# A nanobody interface with BamE

## The binding site

The starting design was a 126-residue nanobody whose three CDR loops rested against a largely helical patch of BamE, an outer membrane protein assembly factor from Vibrio cholerae serotype O1. All structures and outcomes described here were predicted by computer, and none was tested experimentally.

Target sequence: CSLLERLVYRIDINQGNYVDQQSVDQLKFGMSKDQVRFVLGSPMLVENGYPDTWYYIYHHTQGHNDPVQKNLIVKFNDGGKLVNVAGDFPAGDSFFEGVN

Starting design: QVQLVESGGGLVQAGGSLRLSCAASGRTSSLDVMGWYRQAPGKQRELVAAIRRNGNILYGDFVKGRFTISRGNAKNTVYLQMNSLSVEDTAVYYCAAATNPILILPGRRGGAGLYWGQGTQVTVSS

The two are predicted to dock like this:
């Protein structure tokens, strides 16, 4: 995130997490839960019974514009490794290249 | 155009503590993350800790609450407080800095925007 993007959020009425496509583009198949928290921050919602599915919900009112709500869903396998990214922020082009 | 200078390494008895420092200079405005790696003889370099400009922190699995990473007031300096040291912590500790957090994660090949210090030796005696 650039400093200017953070300043823009301070001008508007912001509710929820500050997730953007730039951060989602950094996600790679195989990342650990700690690594995903490092890139995206803590998830807003993790439901009981579904510890491997994390939700990031972004609700944003910019000036006089209508509110914008965007969702990001990340899913982990049984070993705690990132395997899927869904919602309003598609995975980046290099997501499936993974980590070496 | 970024230079990293480590300090604070040395010899310490098992159970003791050390505090490492790393100062970044040069074109530091684009840096998002700073942190520490270590390399013991015969082992691969491994992530110790990293801290982002926004405050997010990542620790290596072996740290188990013994080490704490922090930023200085100027935000171009990072510290590693190492407590409860054991002989297995003996290694060269390298400061690292990067323009985005993915570059500092283990398993990356590196690339533009990732910078390393020369390293500082930490030796833990029994």
């Amino acid at each position: 995130c650039s400093l200017l993007e953070r300043l823009v959020y301070r001008i508007d009425i912001n509710q929820g997490n500050y997730v953007d496509q730039q951060s989602v583009d950094q996600l790679k198949f195989g990342m650990s839960k700690d690594q995903v928290r490092f890139v995206l921050g803590s998830p807003m919602l993790v439901e009981n019974g579904y510890p491997d599915t994390w939700y990031y919900i972004y609700h944003h009112t910019q000036g006089h514009n209508d509110p914008v709500q965007k969702n990001l869903i990340v899913k982990f396998n049984d070993g705690g490794k990132l395997v899927n990214v869904a919602g309003d922020f598609p995975a980046g082009d290099s997501f499936f290249e993974g980590v070496n | 155009q970024v230079q990293l200078v480590e300090s604070g390494g040395g010899l310490v008895q098992a159970g003791g503590s050390l505090r490492l420092s790393c100062a970044a200079s040069g074109r530091t405005s684009s840096l998002d993350v700073m942190g520490w790696y270590r390399q013991a003889p015969g082992k691969q370099r491994e992530l110790v800790a990293a801290i982002r400009r926004n405050g997010n922190i990542l620790y290596g699995d072996f740290v188990k609450g013994r080490f704490t990473i922090s930023r200085g007031n100027a935000k171009n300096t990072v510290y590693l407080q190492m407590n409860s040291l054991s002989v297995e912590d003996t290694a060269v500790y390298y400061c690292a800095a990067a323009t985005n957090p993915i570059l500092i994660l283990p398993g990356r090949r590196g690339g533009a925007g990732l910078y390393w210090g020369q390293g500082t030796q930490v030796t833990v005696s029994s």

Residues are numbered sequentially along each chain, without an antibody numbering scheme. The target's Phe38 lay at the centre of the site, surrounded by the binder's Val33 from CDR1, Ala50, Arg52, Asn56 and Leu58 from CDR2, and Pro101, Ile104 and Leu105 from CDR3. Arg52 hydrogen-bonded to the target backbone at Phe38 and Val39, as did Asn56 at Phe38.

To one side, the binder's Ile102 lay against target Gln26, Lys28 and Met31. The binder's Arg108 bonded to the backbone of target Gly98, near the like charge of target Lys28. Each variant carried one mutation and was compared with the template, the best design up to that point.

## Along the CDR3 loop

G111E left the modelled interaction about the same. Neither glycine nor glutamate made steady contact with BamE, so the added negative charge apparently had no partner.

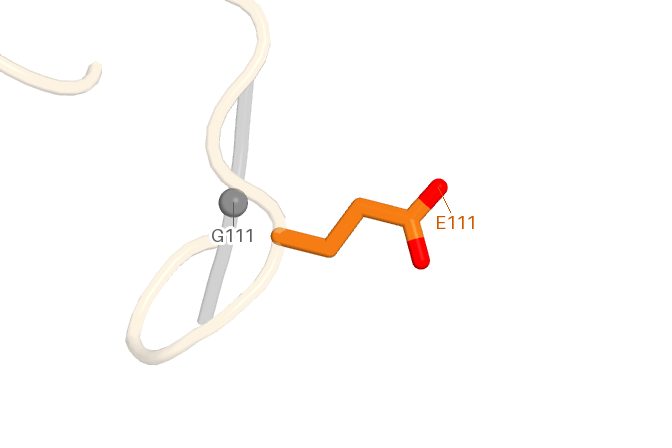
G111E, with no target residue near enough to draw; close-ups show the old side chain in gray, the new in orange and target residues in blue. These views use one predicted model apiece and draw its polar contacts as dashes; a bond that most other predictions lack is treated as absent in the text.

With G107Y, the predicted strength hardly moved. Glycine had only grazed the target's Val99 and Asn100, whereas tyrosine rested on its Met31, Gln35 and Val99. The binder's Ile102 lost contact with target Gln26, which may have offset the added packing.

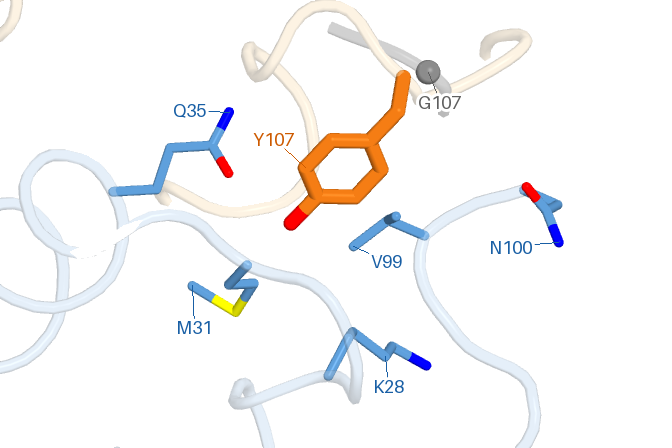
G107Y beside target Lys28, Met31, Gln35, Val99 and Asn100.

R109P made no appreciable difference to the modelled interaction. Arginine had no steady partner in this template, so its removal probably cost little. Proline packed against target Val99, while contacts elsewhere were both gained and lost.

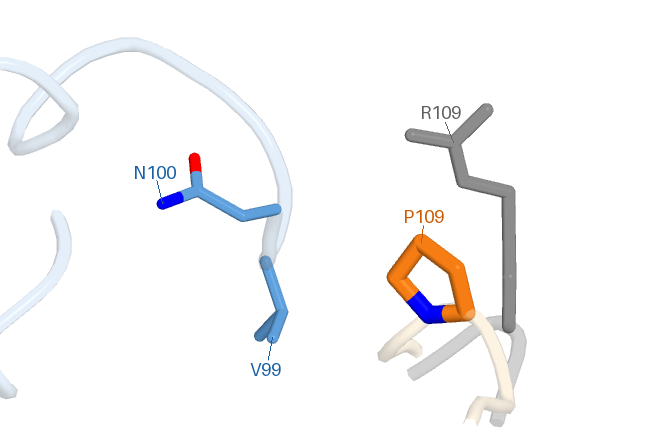
R109P with target Val99 and Asn100.

I104R made the modelled interaction much weaker. Isoleucine had packed against target Phe38, and the variant could not be placed on BamE with any confidence. A long, charged side chain may fit this nonpolar cluster poorly, though no reliable contacts were available to confirm that. The starting design remained the template.

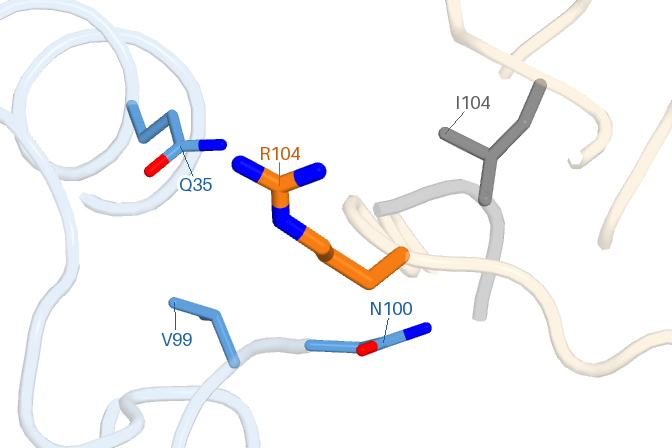
I104R with target Gln35, Val99 and Asn100, the old binder superimposed on the new pose.

## CDR2 beside the target helix

After I51Y, the computed interaction was essentially unchanged. Isoleucine had only brushed target Phe38, and tyrosine made no steady contact, suggesting that this side chain contributed little to the binding face.

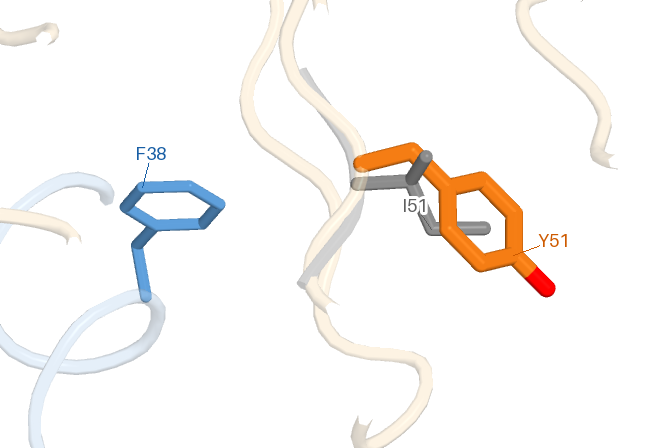
I51Y near target Phe38.

N54Q was neutral in the prediction. Asparagine had no steady partner, while the longer glutamine hydrogen-bonded to target Asn17. An exposed hydrogen bond often just replaces one made with water, which could explain the lack of benefit.

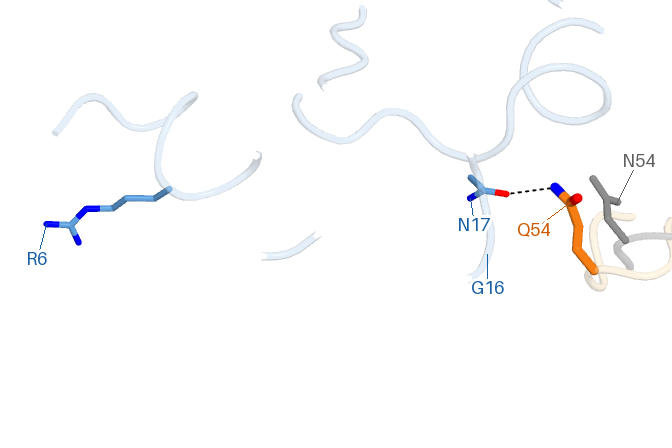
N54Q with target Arg6, Gly16 and Asn17.

A50V neither strengthened nor weakened the modelled interaction noticeably. Both side chains packed against target Phe38, but with valine present, the binder's Asn56 lost its hydrogen bond to that residue and Ile104 lost its packing. The extra bulk seemed merely tolerated.

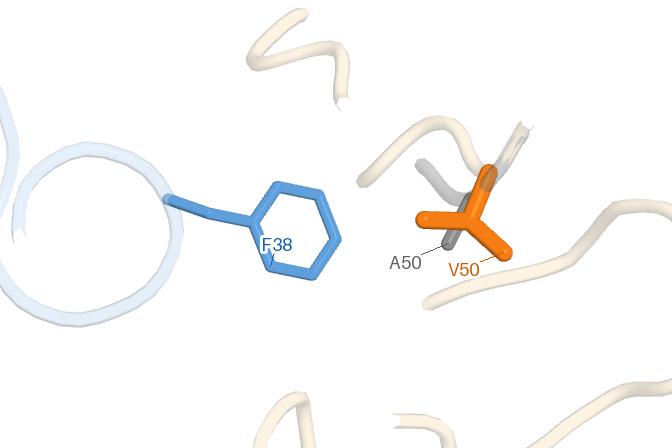
A50V beside target Phe38.

## CDR3 and the target's C-terminal tail

P106L made the modelled interaction much stronger. Proline had made only glancing contact with target Gln35, whereas leucine packed against target Val99, a good nonpolar match. The binder's Asn100 now lay against target Gln26, and the backbone of Ile102 hydrogen-bonded to the same glutamine. At target Phe38, the Asn56 hydrogen bond and Ile104 packing were lost.

Proline restricts the backbone, so replacing it may have let the loop settle differently as well as supplying a larger hydrophobic side chain. This variant became the template.

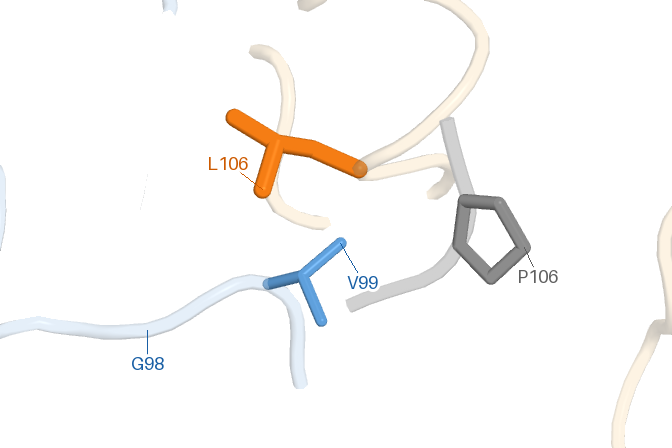
P106L with target Gly98 and Val99, the old binder superimposed on the new pose.

## The CDR1 and CDR2 rim

S30D had little effect on the predicted strength. Neither serine nor aspartate at this CDR1 position held a steady contact with BamE.

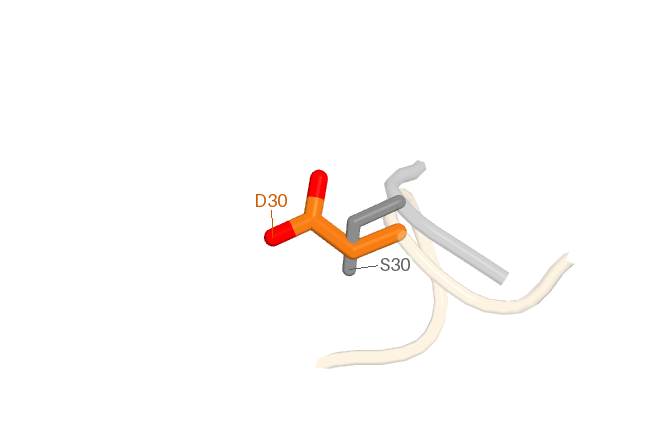
S30D, with no target residue near enough to draw.

The modelled interaction held level with I57Y. Like isoleucine, tyrosine at this CDR2 position only skimmed target Phe38, so its ring added no real packing. The binder's Ile104 regained contact with Phe38, without evident benefit.

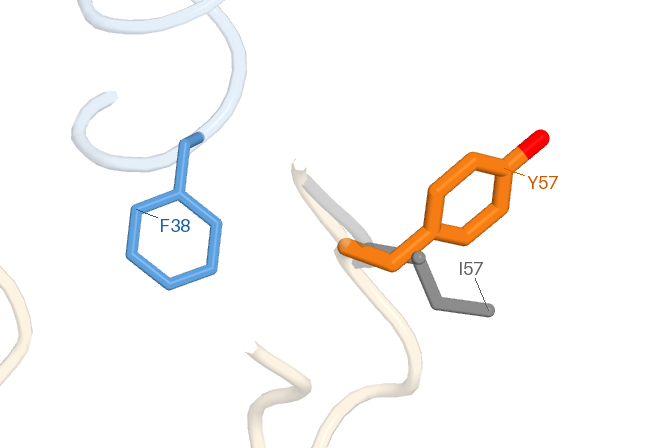
I57Y near target Phe38.

N56Q left the computed interaction much as it was. In this template, asparagine made only marginal contact with target Arg37, Phe38 and Gly41, and lengthening the polar side chain did not change that.

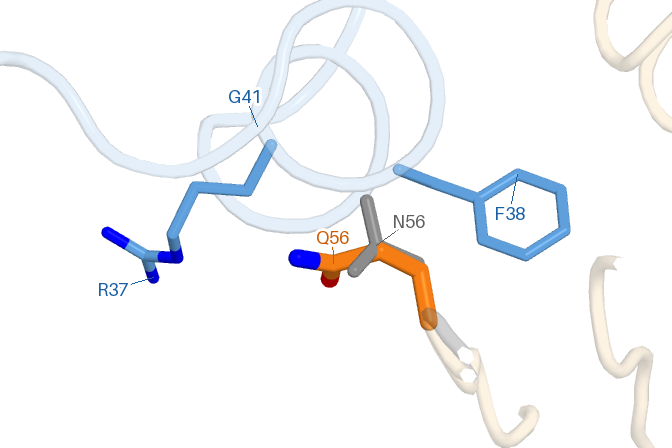
N56Q with target Arg37, Phe38 and Gly41.

## The backbone of the target's tail

With R109L, the modelled interaction became much weaker. In the template containing Leu106, Arg109 of CDR3 hydrogen-bonded to the backbone of target Val99. Leucine, whose side chain cannot donate such a bond, made no steady contact. Target Gln26 also lost its packing with the binder's Asn100 and its hydrogen bond with Ile102.

R109P had been harmless when the arginine had no steady partner. The contrast suggests that Arg109 became important after P106L, although the two replacements also differed in chemistry. The template kept its arginine.

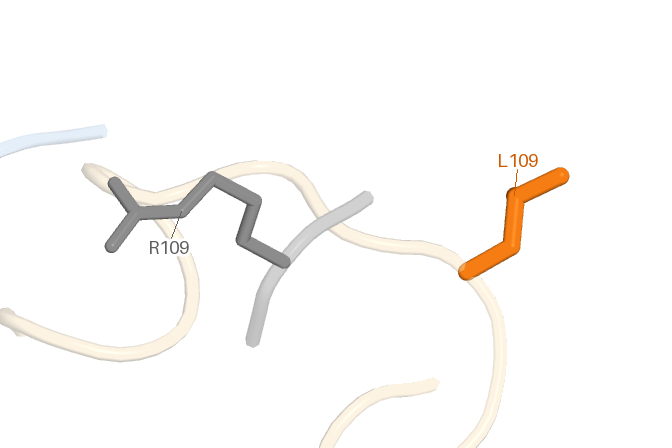
R109L, the old binder superimposed on the new pose, with no target residue near enough to draw.

## Around target Phe38 and Gln26

N56F made the modelled interaction slightly stronger. Where asparagine had hovered at the edge of the site, phenylalanine packed against target Phe38 and Gly41. Its flat ring plausibly suited both the aromatic neighbour and the backbone left exposed by glycine. The mutation joined P106L in the template.

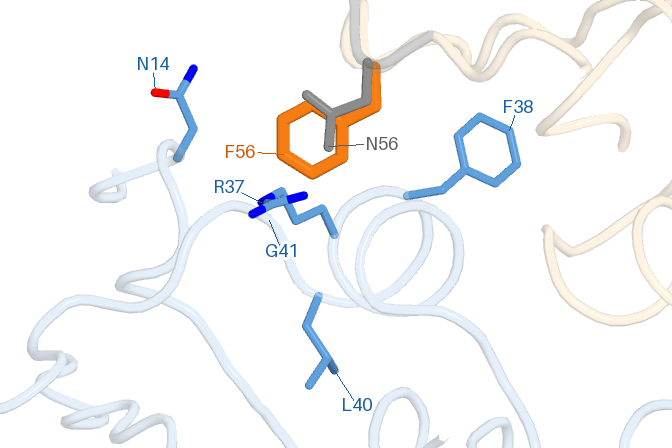
N56F with target Asn14, Arg37, Phe38, Leu40 and Gly41.

I57T produced no clear change in predicted strength. Threonine, like isoleucine and tyrosine before it, scarcely reached target Phe38, consistent with a position indifferent to size and polarity.

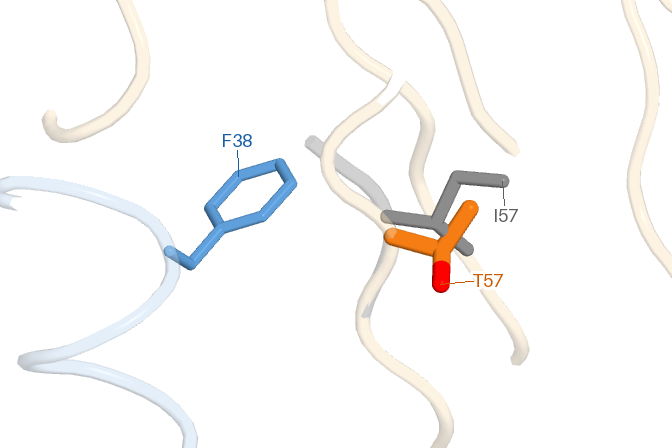
I57T near target Phe38.

N100T strengthened the modelled interaction a little. Asparagine at this CDR3 position had packed against target Gln26, whereas threonine touched it only lightly, so the contacts did not explain the gain. Thr100 was carried into the template.

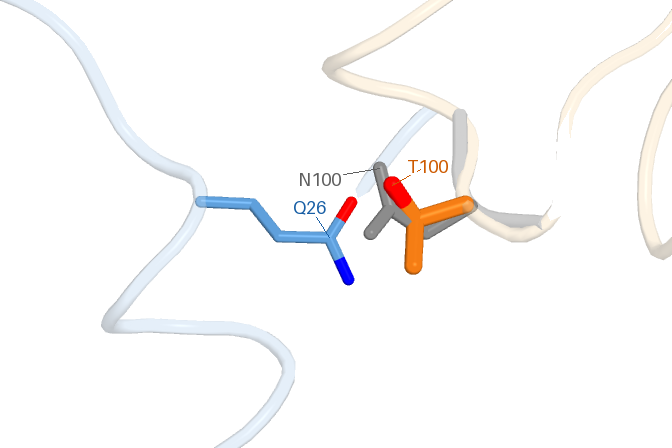
N100T beside target Gln26.

Under F56D, the modelled interaction stayed about the same. The ring's packing against target Phe38 and Gly41 gave way to faint contact between aspartate and target Arg37 and Phe38. That so different a residue did about as well suggests the ring's contribution was small. The template retained Phe56.

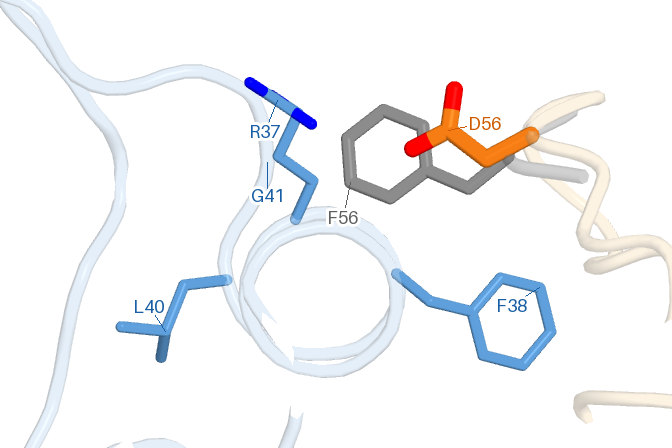
F56D with target Arg37, Phe38, Leu40 and Gly41.

I102Y weakened the modelled interaction sharply. Tyrosine preserved this CDR3 position's backbone hydrogen bond to target Gln26 and its packing against target Gln26 and Lys28. Farther along the loop, however, Leu106 came away from target Val99, and Arg109 lost its hydrogen bonds to the target backbone at Gly98 and Val99.

The larger ring may have shifted CDR3 away from the tail. New contacts, from the binder's Arg52 to target Tyr18 and from Ile104 to target Phe38, did not compensate, and Ile102 was kept.

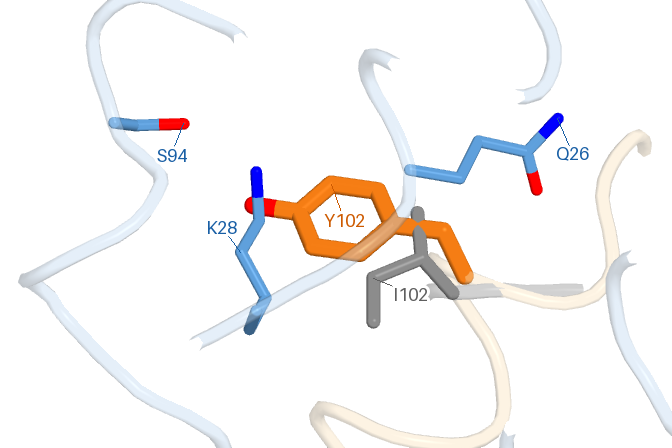
I102Y with target Gln26, Lys28 and Ser94.

## The whole interface

The best design combined P106L, N56F and N100T. Its modelled interaction was much stronger than that of the starting design, and its interface was predicted with moderate confidence.

Final design: QVQLVESGGGLVQAGGSLRLSCAASGRTSSLDVMGWYRQAPGKQRELVAAIRRNGFILYGDFVKGRFTISRGNAKNTVYLQMNSLSVEDTAVYYCAAATTPILILLGRRGGAGLYWGQGTQVTVSS

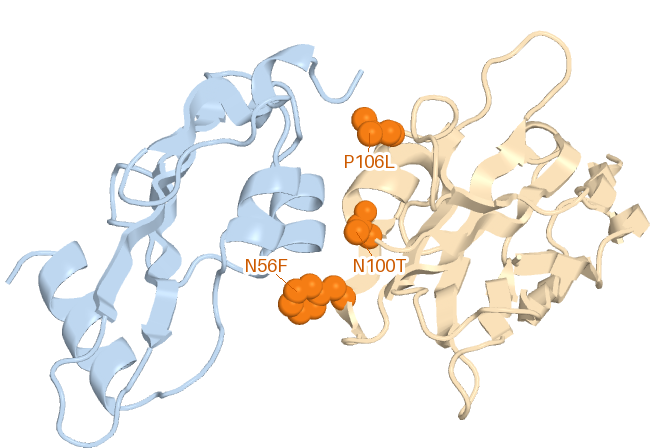
The final complex, with BamE in pale blue, the binder in pale orange and the side chains changed by N56F, N100T and P106L as orange spheres.

The predictions favored a binder that enclosed target Phe38 in mostly nonpolar side chains, here Val33, Ala50, Leu58, Pro101 and Leu105, with Arg52 bonding to the adjacent target backbone. An aromatic ring at binder position 56 was at most a small help.

They also favored a CDR3 that spanned from target Gln26 to the C-terminal tail. That meant an aliphatic isoleucine at 102, a hydrophobic leucine at 106 against target Val99, and an arginine at 109 hydrogen-bonding to the tail's backbone. Threonine was slightly preferred to asparagine at binder position 100.

The changes to avoid, according to the predictions, were a charged arginine at 104, a bulky tyrosine at 102, and leucine in place of Arg109 once it engaged the tail. The substitutions tried at binder positions 30, 50, 51, 54, 57, 107 and 111 offered no clear advantage, even when they added contacts.